The target is an N-acetyltransferase from Flavobacteriaceae, possibly one domain of it.

Target sequence: MGVSETTYLSFLTKKDARSLSSLMVSNKERFQRYFPKTLAQNLSVLDSETYIKNKAKERTDKTEFTFAIKETTSQLVAGLVILKDIDWNNKEGELAYCIGSNFEGKGLMKKAISEVSKIAFSKLQFSTLKIIVHKTNTASIRVAEKTGFIWKKTLLQEYTPPGESPMDMELYELERNN

Starting minibinder: MEEDEIDELQDRIPRLAIELAPRLRPGDTFEFDFGPLATVRVSADNDGFAITILPNSDDPAELREMIEALEEAIEERQ

Modelled complex:
Amino acid sequence: MGVSETTYLSFLTKKDARSLSSLMVSNKERFQRYFPKTLAQNLSVLDSETYIKNKAKERTDKTEFTFAIKETTSQLVAGLVILKDIDWNNKEGELAYCIGSNFEGKGLMKKAISEVSKIAFSKLQFSTLKIIVHKTNTASIRVAEKTGFIWKKTLLQEYTPPGESPMDMELYELERNN
Amino acid sequence: MEEDEIDELQDRIPRLAIELAPRLRPGDTFEFDFGPLATVRVSADNDGFAITILPNSDDPAELREMIEALEEAIEERQ
């Protein structure tokens, strides 16, 4: 059992505000391109307190679900998995995810995406999950592939990072089996 | 004061799930839930374990049932 490297999936709570803001500030450059809104909402402890309250309301309203990846030993936030852009009529949603640099390369996001996918299918009755990533984001592509997502198509000019031109994104999908 | 009790009960759940995880054999799964997002799940494979702690409840009775289920699972795996 790799207890020292083990993480758990949970919701953000008010006790996480300092850990979350520290994660975001220390990974600012890595998160700016694909998570600019999440980053901007977590640049201080007070920002993160507000963010956590907002995410709890979104969960209650079923408009978006934000999960935290936390270390078992410290209970510090290592990363986020966000189920967003939900279409309840078609039971579809997009997974976006980020992890701190200190937690990369350990299979932690693969495990988290697998668990969130199970929750979405079995507990929230989703039919389809989507991952939308740039072709050069090979780490995120590997996570999608290792969790069973299948490439579907290129979405032309899907995303415009802050201060950049629109870029094409790759659509990966996972369908509920049953 | 009920909020302090709920916070205390919710704090116990992660500690118990973390204690249970190393007692599972590869292929074992523990799960206890009341419904969507009111669940605790611990599973193990050959590479380690996965823990999900979503005690999305403000009901002390539901939280106590989760705690009791976790305590029983720990005891069964002494």

All structures and effects here come from computer predictions, with nothing measured in the lab.

The first variant makes the binder replacements Ala50Ser and Pro55Asp. Ala50, on the third strand, grazes the target's Glu115, while Pro55, in the following loop, has no lasting target contact. Predicted affinity rises, and both are kept. Ser50 hydrogen-bonds to Glu115, and Asp55 brushes the target's Phe11. A hydroxyl facing a carboxylate is a plausible gain, though either replacement could be responsible.

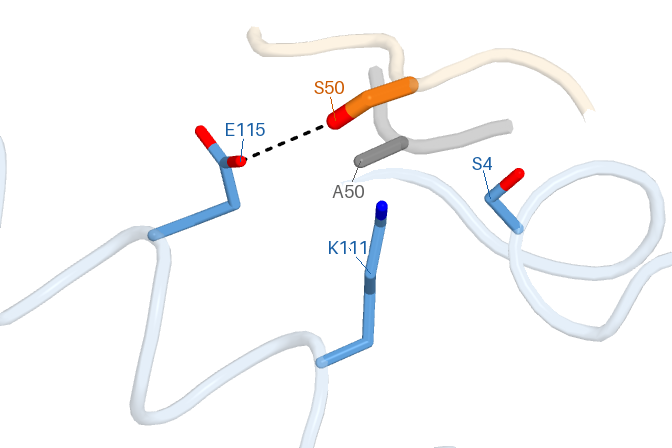
Ala50Ser near the target's Lys111 and Glu115, with the old side chain gray, the new one orange and target residues blue. These views use one predicted model apiece and draw its polar contacts as dashes; the text counts only contacts that most of the models share.

Gly48Ala and Leu54Gln both fall on the third strand. Gly48 makes no consistent contact, whereas Leu54 nestles against the target's Phe11, Phe67 and Ile119. Predicted binding is much weaker, and the pair is dropped. The binder can no longer be placed reliably. A polar amide probably suits this hydrophobic patch poorly, although losing glycine's backbone freedom may also matter.

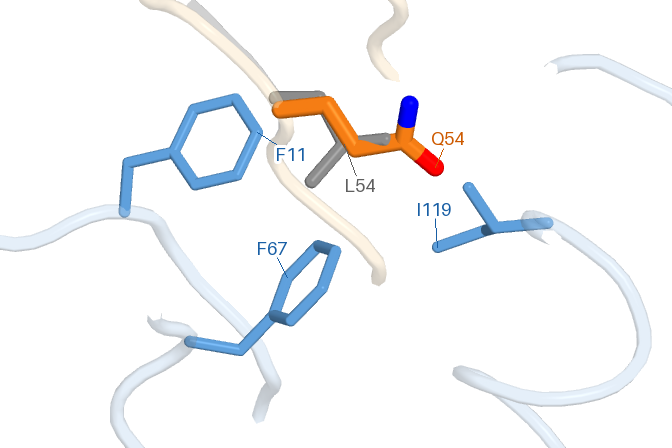
Leu54Gln with the target's Phe11, Phe67 and Ile119.

Next come Glu31Asp and Thr52Tyr. Glu31, on the first strand, forms a salt bridge with the target's Lys123; Thr52, on the third, touches the target's Leu9 and hydrogen-bonds to its Glu115. The variant is predicted to diminish binding and is set aside. The shorter Asp31 no longer reaches the lysine, and Tyr52 lies against Leu9 and the target's Ile119 without the hydrogen bond. The lost salt bridge or an awkwardly large ring could explain the decline.

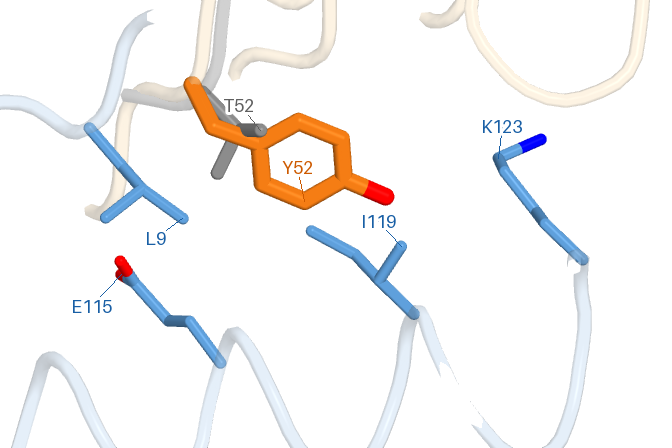
Thr52Tyr with the target's Leu9, Glu115, Ile119 and Lys123.

Leu37Asp is combined with Ile53Asn. Leu37 extends from a loop onto the target's Phe11, Phe65 and Leu124. Ile53, on the third strand, rests against the target's Tyr8 and makes backbone hydrogen bonds to its Leu9 and Ser10. Predicted affinity falls, so neither stays. Asp37 only skims the target's Lys62, Lys123 and Leu124, and Asn53 retains the backbone bonds but loses Tyr8. Strand pairing alone seems unable to make up for lost hydrophobic contact.

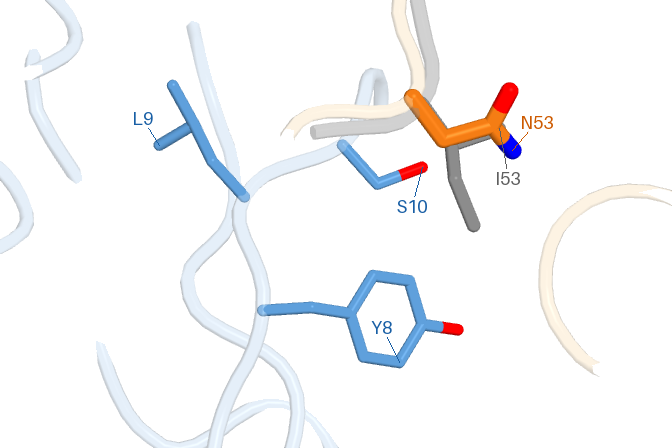
Ile53Asn with the target's Tyr8, Leu9 and Ser10.

In the variant with Pro14Ile and Ser50Gln, the outgoing residues are a first-helix proline touching the target's Tyr8 and the serine bonded to its Glu115. Predicted binding is stronger, making this the best design so far. Ile14 still meets Tyr8, Gln50 lies against Glu115 without a hydrogen bond, and the binder's Thr52 fits more closely against that glutamate. Removing a proline may steady the helix, since proline lacks the backbone NH that helices use, but the effects are not separated.

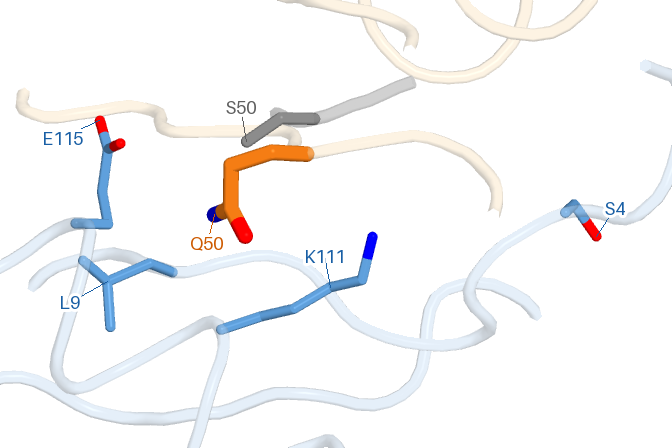
Ser50Gln with the target's Leu9, Lys111 and Glu115.

Thr29Val and Gln50Ser alter a first-strand threonine with no regular target contact and the glutamine beside the target's Glu115. Predicted affinity is essentially unchanged, and neither is adopted. Val29 stays out of the interface and Ser50 touches Glu115, while the binder's Thr39 and Thr52 lose packing against the target's Lys123 and Glu115, respectively. Glutamine appears dispensable, which hints that Ile14 supplied the preceding gain.

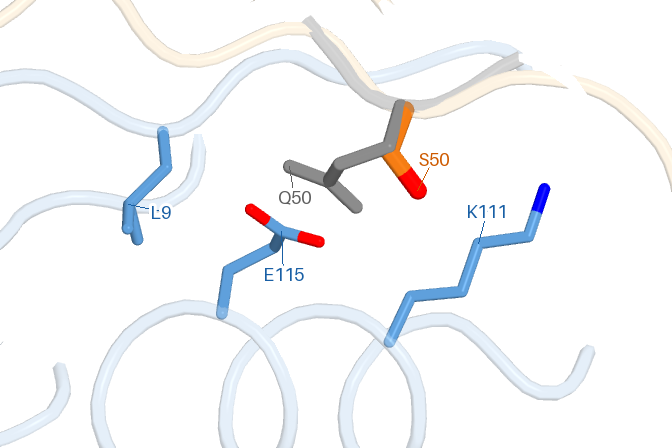
Gln50Ser with the target's Leu9, Lys111 and Glu115.

Phe49Ala accompanies Gln50Ser in another variant. Phe49, on the third strand, lightly touches the target's Met1 and Lys111, and Gln50 leans on its Glu115. The pair is predicted to be tolerated, with no gain to carry forward. Ala49 hydrogen-bonds to Lys111 through its backbone, and Ser50 stays against Glu115. The phenyl ring seems to contribute little in this design.

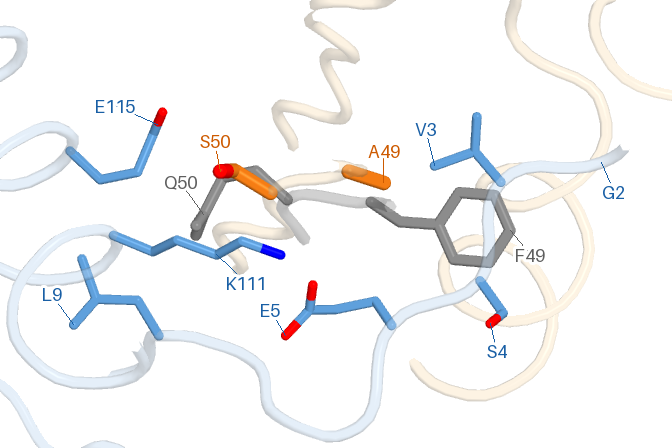
Phe49Ala and Gln50Ser near the target's Gly2, Val3, Lys111 and Glu115.

Ile18Ser and Leu37Phe follow. Ile18, in the first helix, contacts the target's Thr72, and Leu37 sits among its Phe11, Arg59, Phe65 and Leu124. Predicted binding holds level, so the best design so far stands. Ser18 still reaches Thr72, and Phe37 keeps the hydrophobic partners but not Arg59. Elsewhere, the binder's Asp7 gains a salt bridge to the target's Lys15, and its Leu54 slips off the target's Ile119. Phenylalanine apparently can stand in for leucine, though gains and losses may be cancelling.

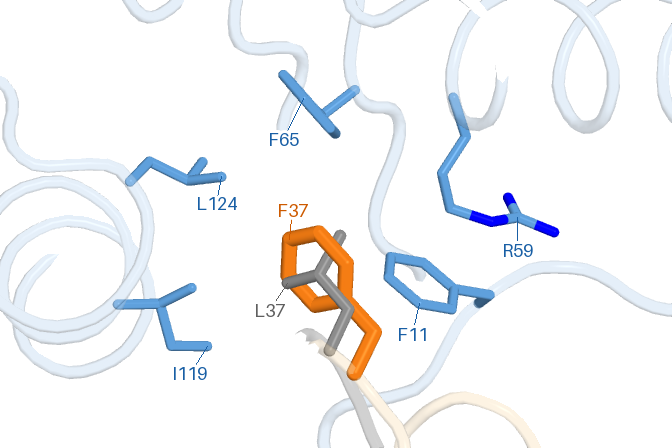
Leu37Phe with the target's Phe11, Arg59, Phe65 and Leu124.

Gln50Ser is now paired with Thr52Ile. Both old residues contact the target's Glu115, Thr52 with a hydrogen bond, and Thr52 also touches the target's Leu9. This is predicted to boost binding, and both are retained. Ser50 takes over hydrogen bonding to Glu115, while Ile52 spans Leu9, Glu115 and the target's Ile119. Since the earlier variants containing Gln50Ser were neutral, isoleucine is the likelier contributor. It keeps threonine's strand-friendly branching and offers more nonpolar surface.

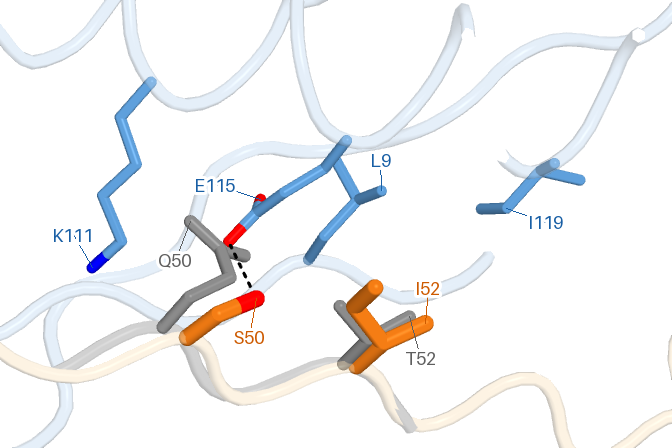
Thr52Ile and Gln50Ser with the target's Leu9, Glu115 and Ile119.

Pro36Asp and Phe49Ala replace a loop proline that grazes the target's Lys123 and the phenylalanine whose backbone bonds to its Lys111. Predicted affinity hardly moves, and the variant is not taken up. Asp36 forms a salt bridge with the target's Lys62, and Ala49 touches its Glu5. An exposed ion pair competes with water, which may be why the new bridge brings no evident benefit.

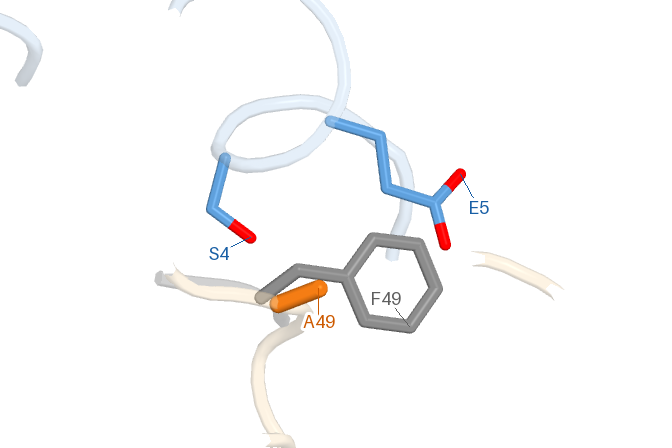
Phe49Ala with the target's Ser4 and Glu5.

The next replacements are Leu37Tyr and Asp55Glu. Leu37 contacts the target's Phe11, Arg59, Phe65 and Leu124, while Asp55 just reaches Phe11. The combination is predicted to be damaging and is discarded. Tyr37 holds only Leu124, Glu55 remains marginal, and the binder's Asn56 loses its hydrogen bond to Arg59. Given that phenylalanine was accepted, tyrosine's hydroxyl may be what fits poorly, although Glu55 is not excluded.

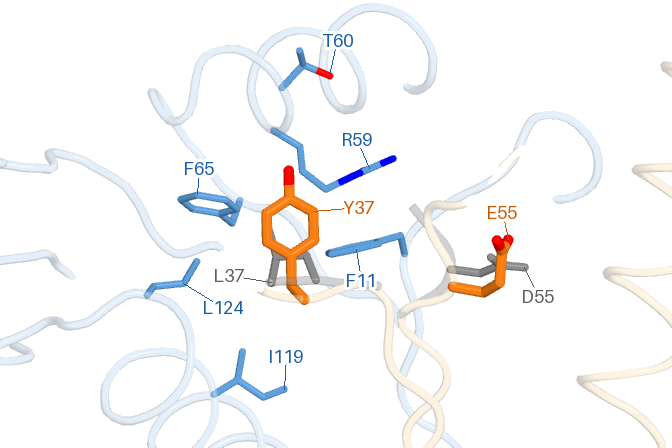
Leu37Tyr and Asp55Glu near the target's Phe11, Arg59, Phe65 and Leu124.

Leu37Asp returns, this time with Asn46Gly. Leu37 occupies the same patch around the target's Phe11 and Phe65, and Asn46, in a loop, brushes the target's Met1. Predicted binding weakens, and both are left behind. Neither new residue keeps a lasting contact. As both variants with Asp37 fare worse, a short, charged side chain probably cannot substitute for leucine on this largely nonpolar surface.

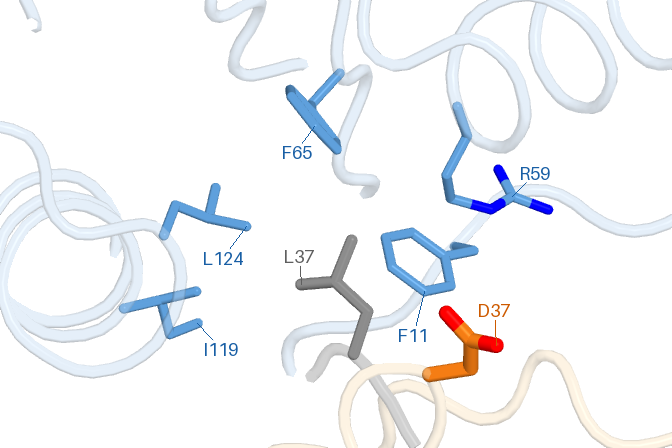
Leu37Asp with the target's Phe11, Arg59, Phe65 and Leu124.

Ala44Arg, on the second strand, and Met66Leu, in the second helix, change residues that make no persistent contact with the target. The variant is predicted to be advantageous and becomes the best design so far. Neither new side chain engages the target, but the binder's Pro22 now meets the target's Val3, and its Phe49 settles against the target's Gly2 and Val3. The effect may be indirect, through the binder's own fold; the contacts do not reveal which replacement matters.

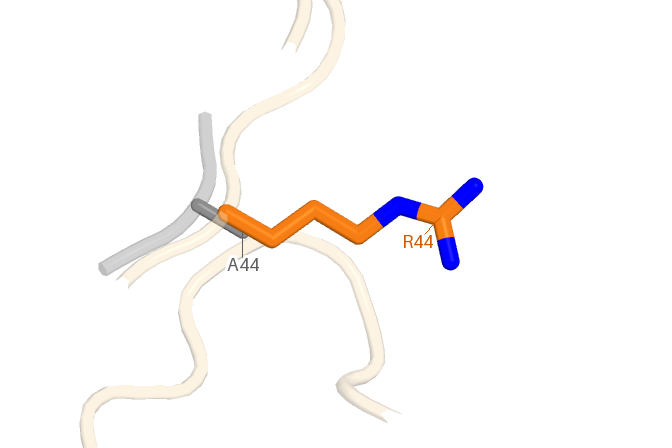
Ala44Arg, with no target residue close enough to be drawn.

Asp33Tyr comes with Phe49Val. Asp33, on the first strand, makes a salt bridge to the target's Lys123, while Phe49 covers its Gly2 and Val3 and bonds through the backbone to its Lys111. Predicted affinity drops, and the pair is rejected. Tyr33 only skims Lys123, Val49 touches the target's Glu5 instead, and the binder's Pro22 loses Val3. Because alanine was tolerated at 49, the missing charge is the likelier cause, though those variants preceded the ring's new contacts.

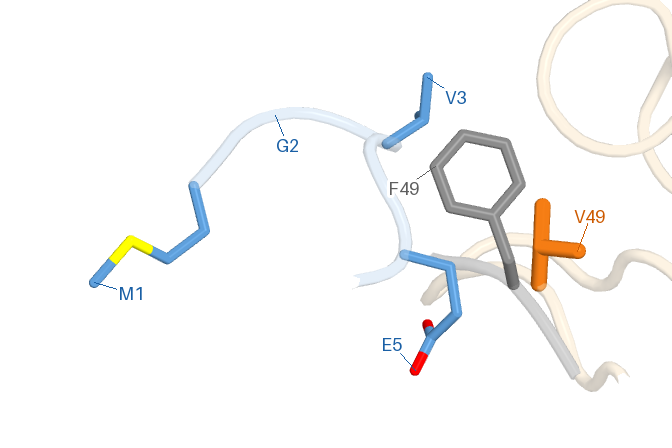
Phe49Val with the target's Met1, Gly2, Val3 and Glu5.

Ser50Ala and Leu66Met restore starting residues. Ser50 hydrogen-bonds to the target's Glu115, and Leu66 has no stable target contact. Predicted binding is weaker, so serine and leucine remain. Ala50 makes only glancing contact with Glu115 and the target's Lys111, Met66 stays off the interface, and the binder's Asn56 loses the target's Phe11. The result fits a useful role for the serine hydroxyl, for Leu66 within the fold, or for both.

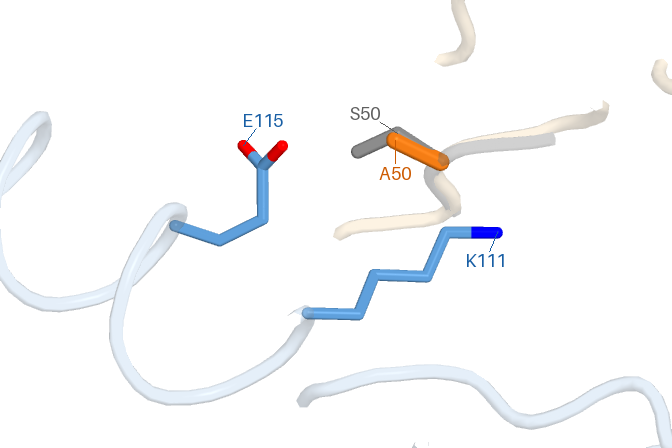
Ser50Ala with the target's Lys111 and Glu115.

Asp7Glu and Asp11Asn change first-helix residues facing the target's Lys15: Asp7 lies against it, and Asp11 forms a salt bridge with it. Predicted affinity stays about the same, and the aspartates are kept. Glu7 touches the lysine only lightly, while Asn11 hydrogen-bonds to it. A neutral polar partner seems sufficient here, at least with an acid nearby.

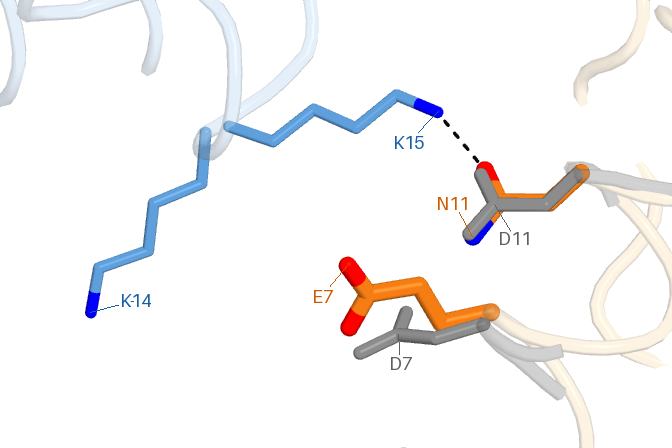
Asp7Glu and Asp11Asn with the target's Lys14 and Lys15.

Glu3Gly and Pro22Ile sit at opposite ends of the first helix. Glu3 has a salt bridge to the target's Lys14, and Pro22 contacts its Val3. The variant is predicted to be neutral and is not carried forward. Gly3 gives up the bridge, Ile22 maintains contact with Val3, and the binder's Ala21 joins it there. Either the peripheral bridge is worth little or the added packing offsets its loss.

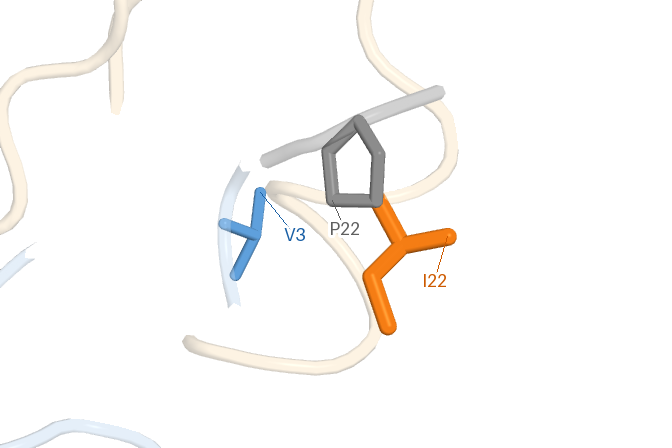
Pro22Ile with the target's Val3.

Asp7Ser and Ile18Lys also lie in the first helix. Asp7 rests against the target's Lys15, and Ile18 against its Tyr8 and Thr72. Predicted affinity falls sharply, and neither is kept. Ser7 hydrogen-bonds to Lys15, and Lys18 touches Thr72 and bonds to its backbone but leaves Tyr8. The binder's Pro22 and Phe49 also lose the target's Val3 and Gly2, respectively. Since serine was tolerated at 18 in an earlier design, lysine's length and charge may be the trouble rather than polarity alone, though losing the acid at 7 could contribute.

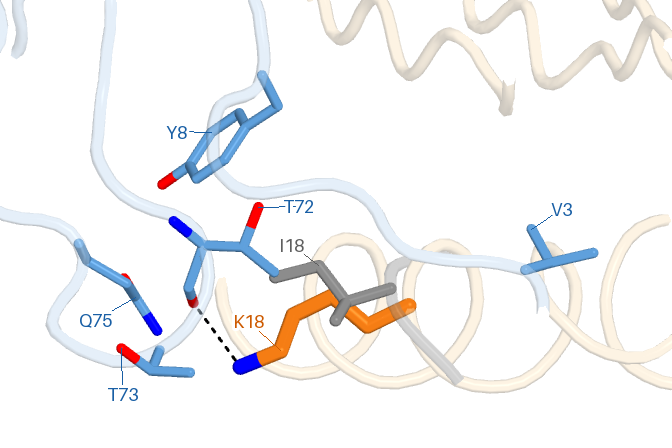
Ile18Lys with the target's Val3, Tyr8, Thr72 and Gln75.

The best design overall is the variant that introduced Ala44Arg and Met66Leu, and it also carries Pro14Ile, Ala50Ser, Thr52Ile and Pro55Asp. Its interface is modelled with confidence, and its predicted binding is far stronger than that of the starting design.

Final sequence: MEEDEIDELQDRIIRLAIELAPRLRPGDTFEFDFGPLATVRVSRDNDGFSIIILDNSDDPAELRELIEALEEAIEERQ

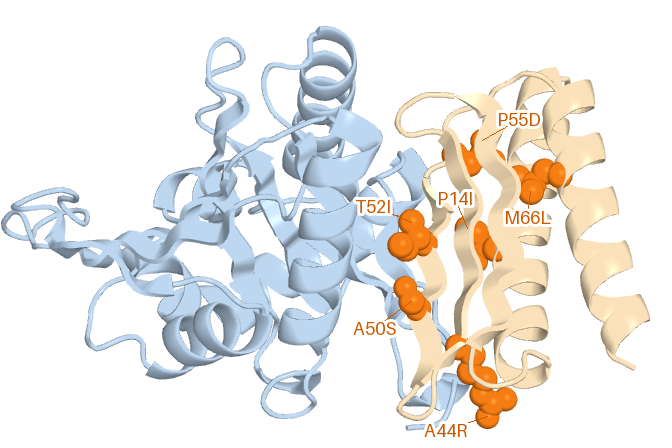
The whole final complex, with the target pale blue, the binder pale orange and side chains that differ from the start as orange spheres.

For this target, the predictions favor a binder strand whose residues 51 and 53 pair with the backbone of the target's Leu9, surrounded by hydrophobic side chains. The binder's Leu54 covers the target's Phe11, Phe67 and Ile119, and leucine or phenylalanine at binder position 37 covers the target's Phe11, Phe65 and Leu124. Isoleucines at binder positions 14, 18, 51 and 53 gather around the target's Tyr8, while Ile52 reaches across to the target's Ile119.

Around this core, the predictions favor serine or glutamine at binder position 50, facing the target's Glu115, and the binder's Glu31 and Asp33 opposite the target's Lys123. Arg44 and Leu66 are worth keeping together despite lying off the interface. Binder positions 3, 11, 22 and 36 appear more forgiving.

The replacements to avoid, each seen only alongside another change, are glutamine at binder position 54, lysine at 18, aspartate or tyrosine at 37, asparagine at 53, tyrosine at 52, and any that break a salt bridge to the target's Lys123.